Student: The target is the ribosomal protein S18 acetylase RimI-like enzyme from Actinomycetes.

Its sequence is: MISIQELGPDEWRVWREIRLEALRDAPEAFGSTSADWEDADEARWRARLVDVPLHAFTRLDDLPAGVVSATAPDGSGQVELISMWVAPFARGRAVGGALIEYALRWVTDRHPGARIALQVRKHNAPAIGLYERHGFVLAGENPEDELEFTMRWQGVI

The starting minibinder is: SLRARVKREVEEGFERKKPQLLKKYEKVSVLVEFIGDYLFVFVDLEDFEGKKKTLMLVAPTGEVDVQKFMDTLEKFAQ

Backbone model:
């Protein structure tokens, strides 16, 4: 069984543990390193959970299994899915799809009509395939990182 | 059908939990969807201050354990 819930500032310990694991597992995929956050205090962890409005957290068979976050809409009304991570033991077990479906529902409920996008490494065929199965289409290169594609959600649920 | 039976069992389980949830929450609801071979259950809770939270539960449609779903919901709602 997969369970998904949001983490707010009061769940900062849960967020800290899964986030440090993600940073150690895939350091090149994130803008921060585990060393930057290992000594962070409670106030810094709580602030992260406030500054980004969605942090979705999964368990698979009661074990912490993955996360995804969603930004506030920018000036053009675009929301970005960021910080997507699935723990190695939980890969290929529908956790990534469940996180995407949670995030899409959360965004469309709170921001009807928002455009939803994400960035993905060009060589990450498994992730691209996963996003395509959930209604994302390739929308060109990321203008801020030529090693990434931009993908946009077409609103099919 | 399996989908219809599983949906009914989840919704009936939720209705049995609903009176206790309403002691702590002003609004509670369940939504059951099927995507591919998977059941998706969304439980929305709104407290008396208007603060909302959502639990989503996912399992293969043929592997749904309704009691485990309700136990997880009970822990989430505490």
């Amino acid at each position: 069984m997969i369970s998904i819930q949001e983490l707010g500032p009061d769940e900062w310990r849960v967020w800290r543990e899964i986030r440090l694991e993600a940073l150690r597992d895939a350091p090149e995929a994130f803008g921060s390193t585990s060393a930057d956050w290992e000594d962070a205090d409670e106030a810094r962890w709580r602030a992260r959970l406030v500054d980004v409005p969605l942090h979705a957290f999964t368990r698979l068979d009661d074990l912490p299994a993955g996360v995804v976050s969603a930004t506030a809409p920018d000036g053009s009304g675009q929301v970005e899915l960021i910080s997507m991570w699935v723990a190695p033991f939980a890969r290929g077990r529908a956790v990534g799809g469940a996180l995407i479906e949670y995030a899409l529902r959360w965004v469309t409920d709170r921001h009807p009509g928002a455009r939803i996008a994400l960035q993905v490494r060009k060589h990450n065929a498994p992730a691209i395939g996963l996003y395509e199965r959930h209604g994302f289409v390739l929308a060109g290169e990321n203008p801020e990182d030529e090693l990434e594609f931009t993908m946009r959600w077409q609103g099919v649920i | 059908s399996l989908r219809a039976r599983v949906k009914r069992e989840v919704e009936e389980g939720f209705e049995r939990k609903k009176p206790q949830l309403l002691k702590k929450y002003e609004k509670v609801s369940v939504l059951v969807e099927f995507i591919g071979d998977y059941l998706f259950v969304f439980v929305d809770l709104e407290d008396f201050e208007g603060k909302k939270k959502t639990l989503m539960l996912v399992a293969p449609t043929g592997e749904v354990d309704v009691q485990k779903f309700m136990d997880t919901l009970e822990k989430f709602a505490q």

All structures and outcomes here are computational predictions, assessed at the binding interface rather than measured. What does the binder edit M56F do?

Tutor: It ranks far lower than the start. M56, on the binder's third strand, makes a backbone hydrogen bond with target I4, and its side chain rests against target I4, A98 and Y102. With phenylalanine, the binder cannot be placed reliably. A rigid ring may not fit where flexible methionine does.

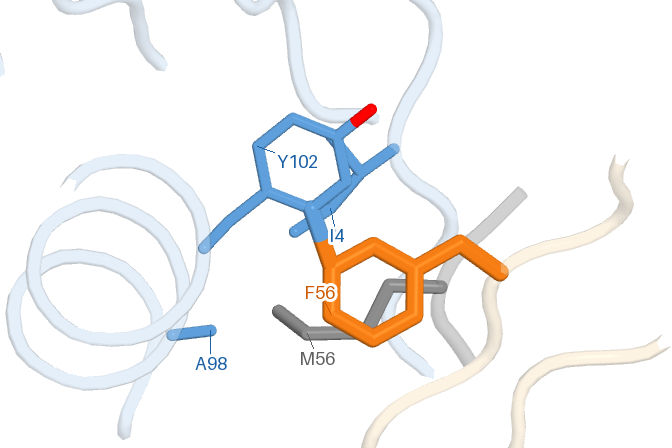
M56F beside target I4, A98 and Y102, with the old side chain in gray, the new one in orange and target residues in blue. Throughout, dashed lines are the polar contacts of just the one model drawn; a bond that most other predictions lack is treated as absent in the text.

Student: What about Y38I, on the second strand?

Tutor: Predicted binding is greatly reduced. Binder Y38 lies against A94 in a target loop, and the isoleucine variant has no dependable bound arrangement. Perhaps a shorter, branched side chain cannot cover that small alanine as a flat ring does.

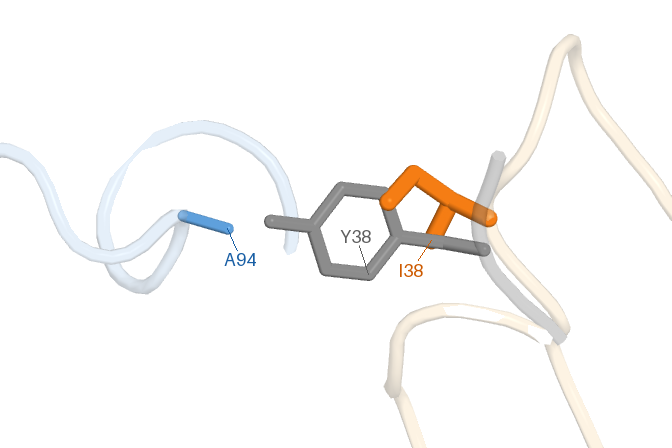
Y38I laid onto the earlier design's pose, with target A94.

Student: And L55V, on the third strand?

Tutor: It ranks lower. Leucine only grazes target S3 and I4, and valine brushes just I4. Elsewhere, binder F40 picks up target A98, while binder F76 trades target Q5 for S3. That suggests L55 helps position other binder residues.

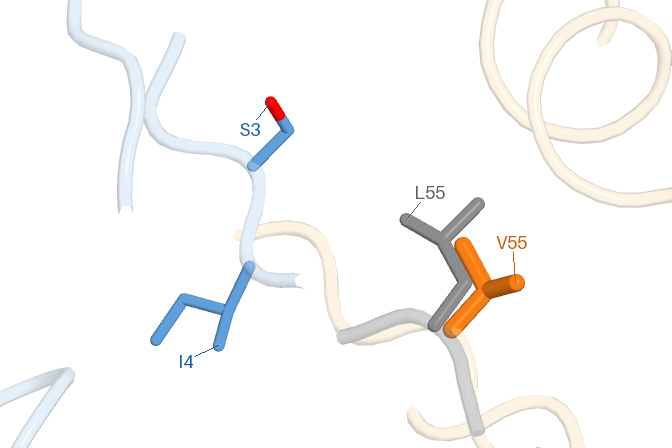
L55V with target S3 and I4.

Student: How does L55Y compare?

Tutor: This variant ranks far lower, so the start remains the current lead. Leucine's light touch on target S3 and I4 gives way to a complex too uncertain to interpret. The tyrosine ring may be too bulky here.

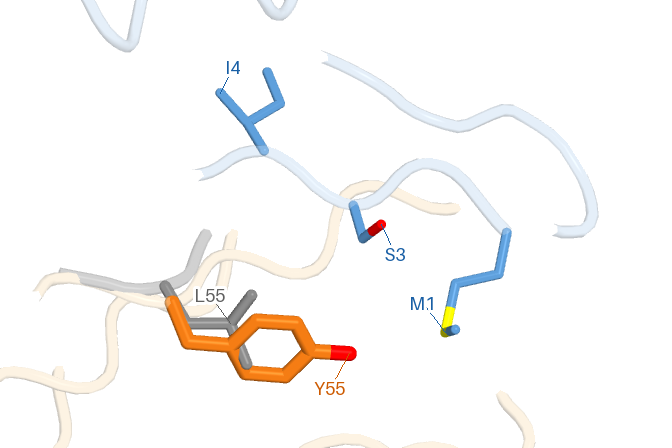
L55Y laid onto the earlier design's pose, with target M1, S3 and I4.

Student: What happens with F42W, on the second strand?

Tutor: Predicted binding is greatly improved, and this becomes the current lead. Phenylalanine leans on R105 in a target helix; tryptophan keeps that contact and also reaches target Y102. Its larger ring system probably covers more of the helix, offering a broad face to both arginine and tyrosine.

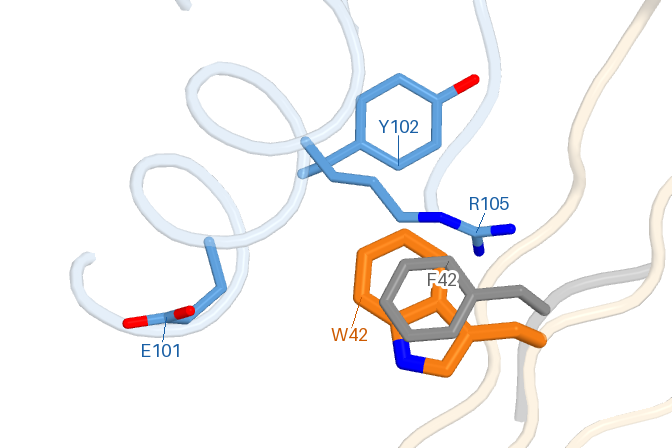
F42W with target E101, Y102 and R105.

Student: With W42 in place, what does K68L do in the binder's second helix?

Tutor: Predicted binding is essentially unchanged, and the edit is not kept. Lysine touches target M1 and forms a salt bridge with target D62, whereas leucine retains only the M1 contact. The bridge may be worth little, as is common for charge pairs exposed to water, or leucine's nonpolar contact may offset its loss.

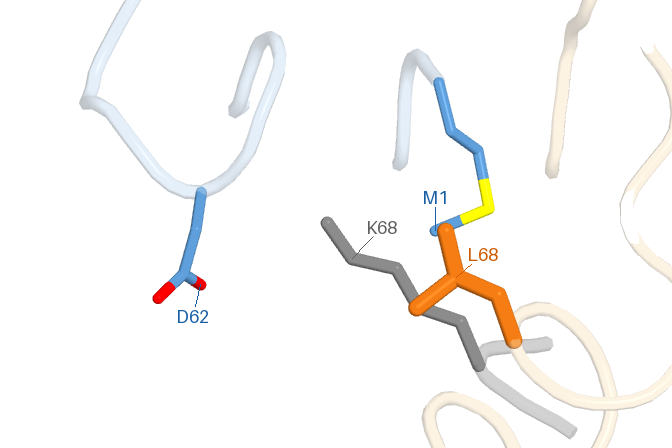
K68L with target M1 and D62.

Student: How does L55V fare on this lead?

Tutor: Here it ranks far lower. Leucine skims target S3, I4 and Q5, while valine makes no consistent contact. Binder F40 again gains target A98, and binder F76 again moves from target Q5 to S3. Binder T54 also loses a backbone hydrogen bond to target Y102, which might explain the larger penalty.

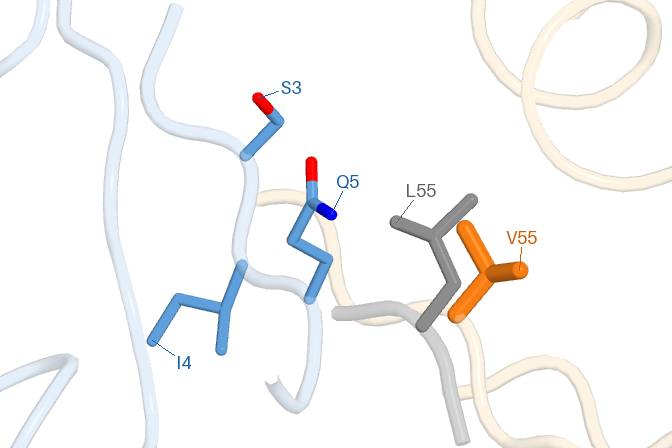
L55V with target S3, I4 and Q5.

Student: What about F69M, in the second helix?

Tutor: It ranks higher and joins F42W in the current lead. Both side chains sit against target M1, so the contacts alone do not explain the gain. Flexible methionine may settle against that residue more comfortably than a ring.

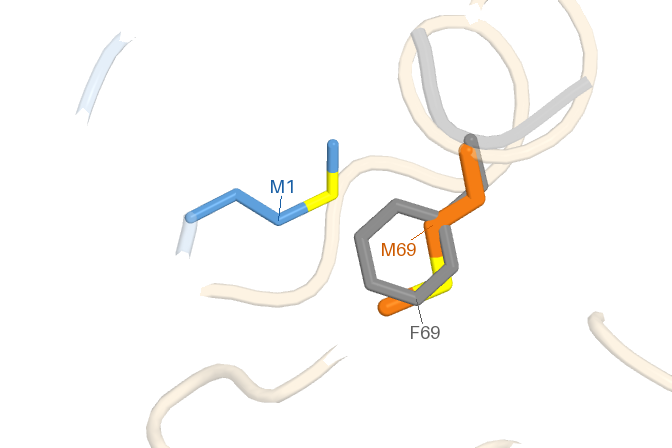
F69M with target M1.

Student: And T72I, about a turn along that helix?

Tutor: It leaves predicted binding about the same, so T72 stays. Threonine rests on target M1, while isoleucine only grazes M1 and S3, and binder L57 loses its own M1 contact. Extra nonpolar bulk appears to buy nothing here.

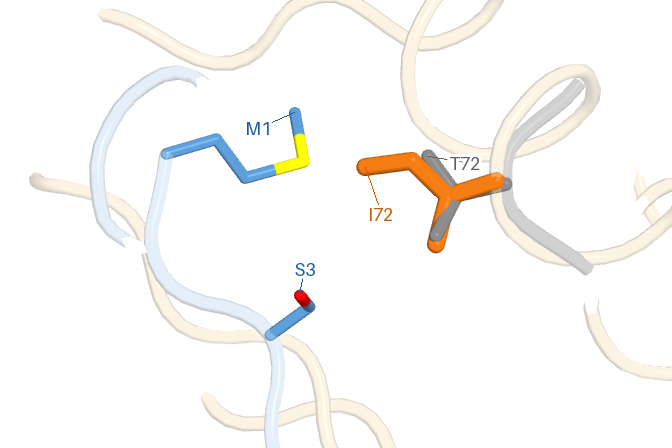
T72I with target M1 and S3.

Student: What does F76T do, near the end of that helix?

Tutor: Predicted binding is sharply reduced. Threonine still meets target Q5, as phenylalanine does, but binder L57 parts from target M1 and binder K68 loses its salt bridge with target D62. The large ring may hold this part of the binder in position.

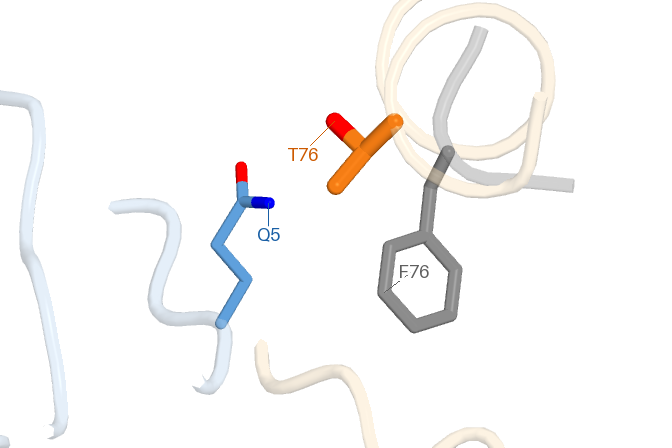
F76T with target Q5.

Student: Back on the third strand, how does L55R do?

Tutor: It ranks far lower. Where leucine merely brushes target S3 and I4, arginine lies against I4 and Q5 and hydrogen bonds to Q5 and the I4 backbone. Binder I35 and F40 also gain target E101 and A98, respectively. However, binder T54 loses its hydrogen bond to target Y102, and binder F76 leaves Q5. The new contacts apparently cannot repay those losses or the cost of confining a charge.

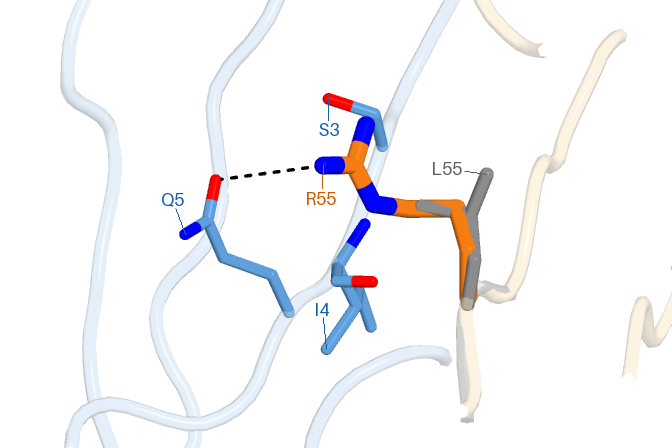
L55R with target S3, I4 and Q5.

Student: What about F76V?

Tutor: This variant also ranks far below the current lead. Valine keeps the contact with target Q5, yet binder L57 and K68 lose target M1 and D62, just as with threonine. Since polar and nonpolar replacements fare alike, the missing size or shape of the ring is the likelier cause.

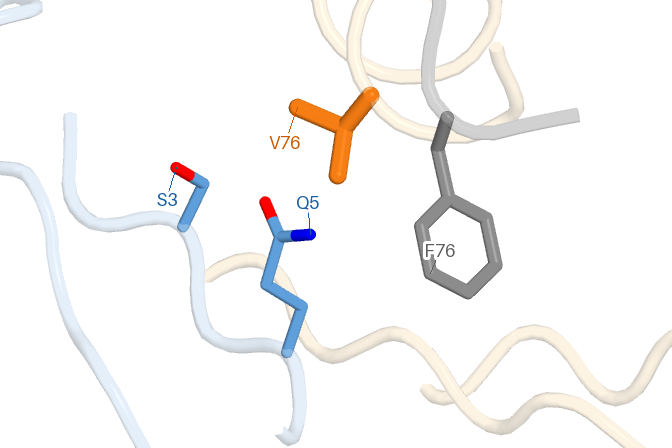
F76V with target S3 and Q5.

Student: And M69N?

Tutor: Predicted binding is reduced, so M69 stays. Methionine nestles against target M1, which the shorter, polar asparagine hardly reaches. Taken with F69M, this suggests the position suits a side chain that is long, nonpolar and flexible.

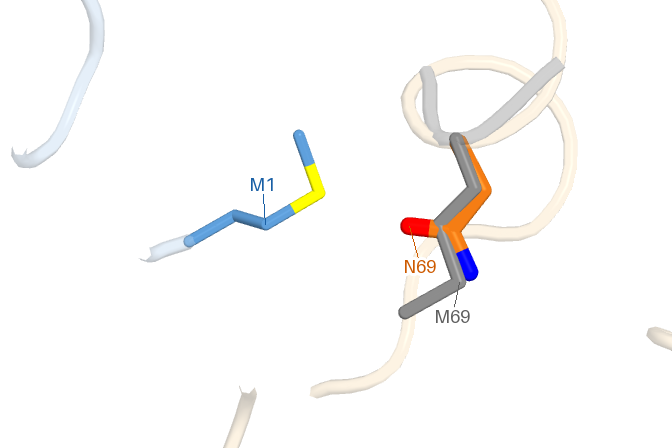
M69N with target M1.

Student: What happens with M56Q?

Tutor: It ranks lower. Glutamine preserves the backbone bond with target I4 and the contacts with I4, A98 and Y102. It even adds a hydrogen bond to the backbone of A98, which binder F40 now touches too. A plausible reason for the drop is that an amide gives up water to enter this largely nonpolar patch and is not fully compensated.

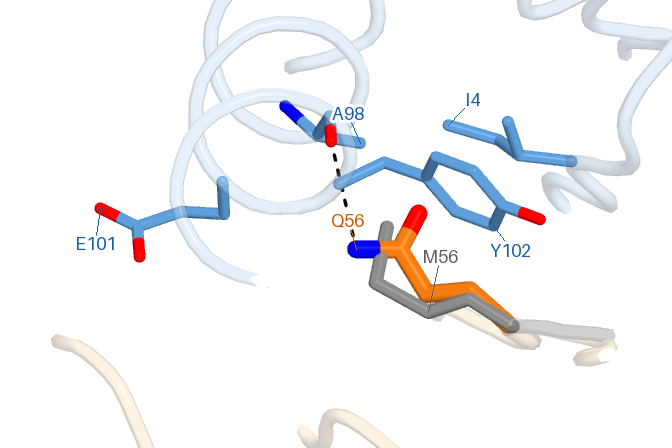
M56Q with target I4, A98, E101 and Y102.

Student: What does V58F do, further along the third strand?

Tutor: Predicted binding is greatly reduced. Valine rests against target I2, and their backbones share a hydrogen bond. Phenylalanine keeps both interactions and extends to target I4, A94 and A98, so lost contacts cannot explain the drop. The ring may crowd the space between the target's strand and helix, touching more residues while fitting less well.

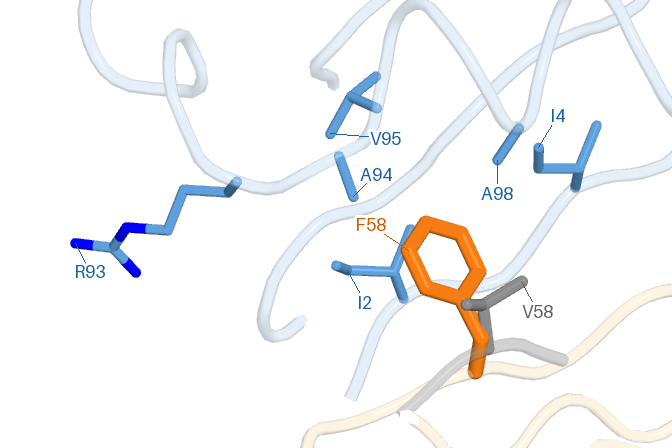
V58F with target I2, I4, R93, A94, V95 and A98.

Student: How does W42R fare?

Tutor: Predicted binding is reduced. In the current lead, tryptophan spans target E101, Y102 and R105. Arginine instead forms a salt bridge with target D109 but brings its positive charge near R105. Binder E33 replaces binder D44 as the salt bridge partner of R105, binder T54 loses its hydrogen bond to Y102, and binder M56 loses target A98. Lost packing and charge repulsion probably outweigh the new pairings.

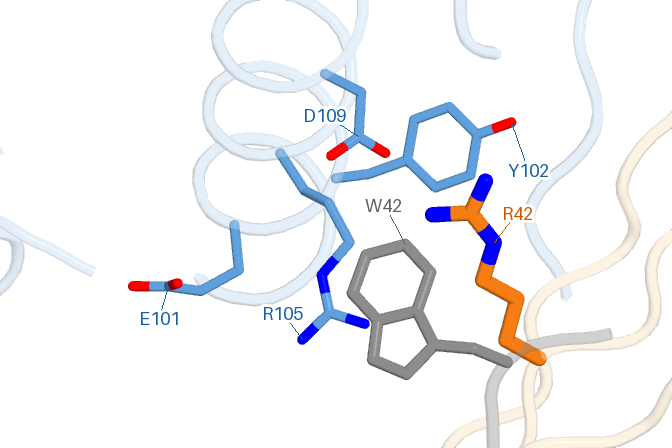
W42R with target E101, Y102, R105 and D109.

Student: What about M56L?

Tutor: It ranks higher and is carried forward with F42W and F69M. Leucine retains methionine's backbone bond with target I4 and its contacts with target I4 and Y102. It gives up target A98, which binder F40 now covers. Leucine may suit this patch because it is nonpolar without the bulk of a ring, and has less freedom of movement to lose on binding than methionine.

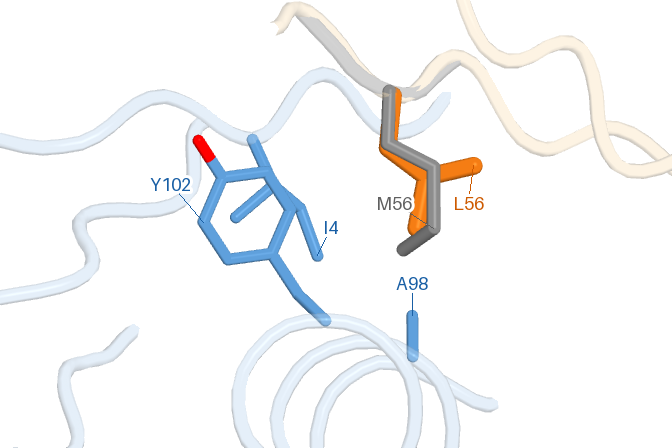
M56L with target I4, A98 and Y102.

Student: And L56W?

Tutor: This variant ranks far lower, so leucine stays. Tryptophan keeps the backbone bond and the contacts with target I4 and Y102, and also reaches target E101 and R105. Meanwhile, binder F40 loses target A98 and E101, and binder W42 loses E101 too. The large ring seems to displace its neighbors from the target helix, in keeping with the poor showing of phenylalanine at this position.

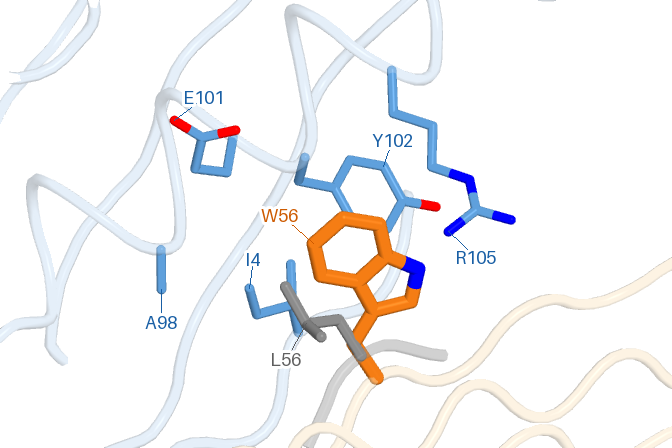
L56W with target I4, A98, E101, Y102 and R105.

Student: Which variant ranks highest overall?

Tutor: The one carrying F42W+M56L+F69M. It ranks far above the start, and its interface is predicted with confidence.

Its sequence is: SLRARVKREVEEGFERKKPQLLKKYEKVSVLVEFIGDYLFVWVDLEDFEGKKKTLLLVAPTGEVDVQKMMDTLEKFAQ

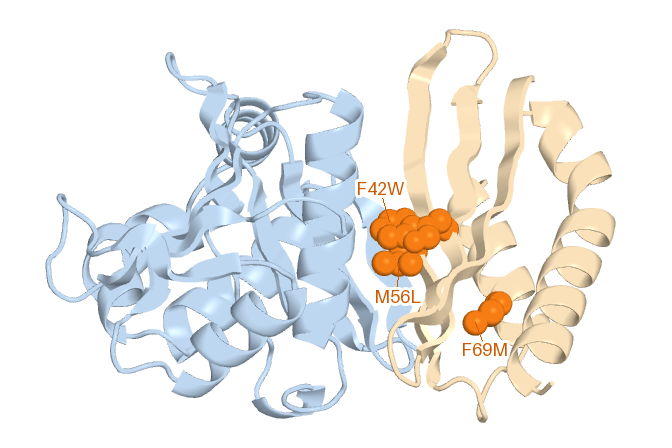
The whole final complex, with the target in pale blue, the binder in pale orange and the side chains changed by F42W+M56L+F69M as orange spheres.

Student: What does this target want from a binder?

Tutor: The predictions favor a binder strand that pairs with the target's first strand, with backbone hydrogen bonds from binder positions 56 and 58 to target I4 and I2. Nonpolar side chains of modest size do best along it: leucine at 55 and 56, and valine at 58. Position 55 matters even though it only brushes the target.

On the binder's second strand, they favor aromatic rings. Tryptophan at 42 covers target E101, Y102 and R105, and tyrosine at 38 lies over target A94. Binder F40 and the salt bridge from binder D44 to target R105 add to this surface, though neither position is tested by an edit.

In the binder's second helix, they favor flexible, nonpolar methionine at 69 against target M1, and a large ring at 76 against target Q5. Positions 68 and 72 each tolerate the one replacement tried, without gain.

The predictions argue against rings at binder positions 55, 56 and 58, arginine at 42 and 55, polar amides at 56 and 69, and smaller, branched side chains at 38, 55 and 76. Several variants gain contacts and still rank lower, so a good fit that leaves neighboring residues in place appears to count for more than touching more of the target.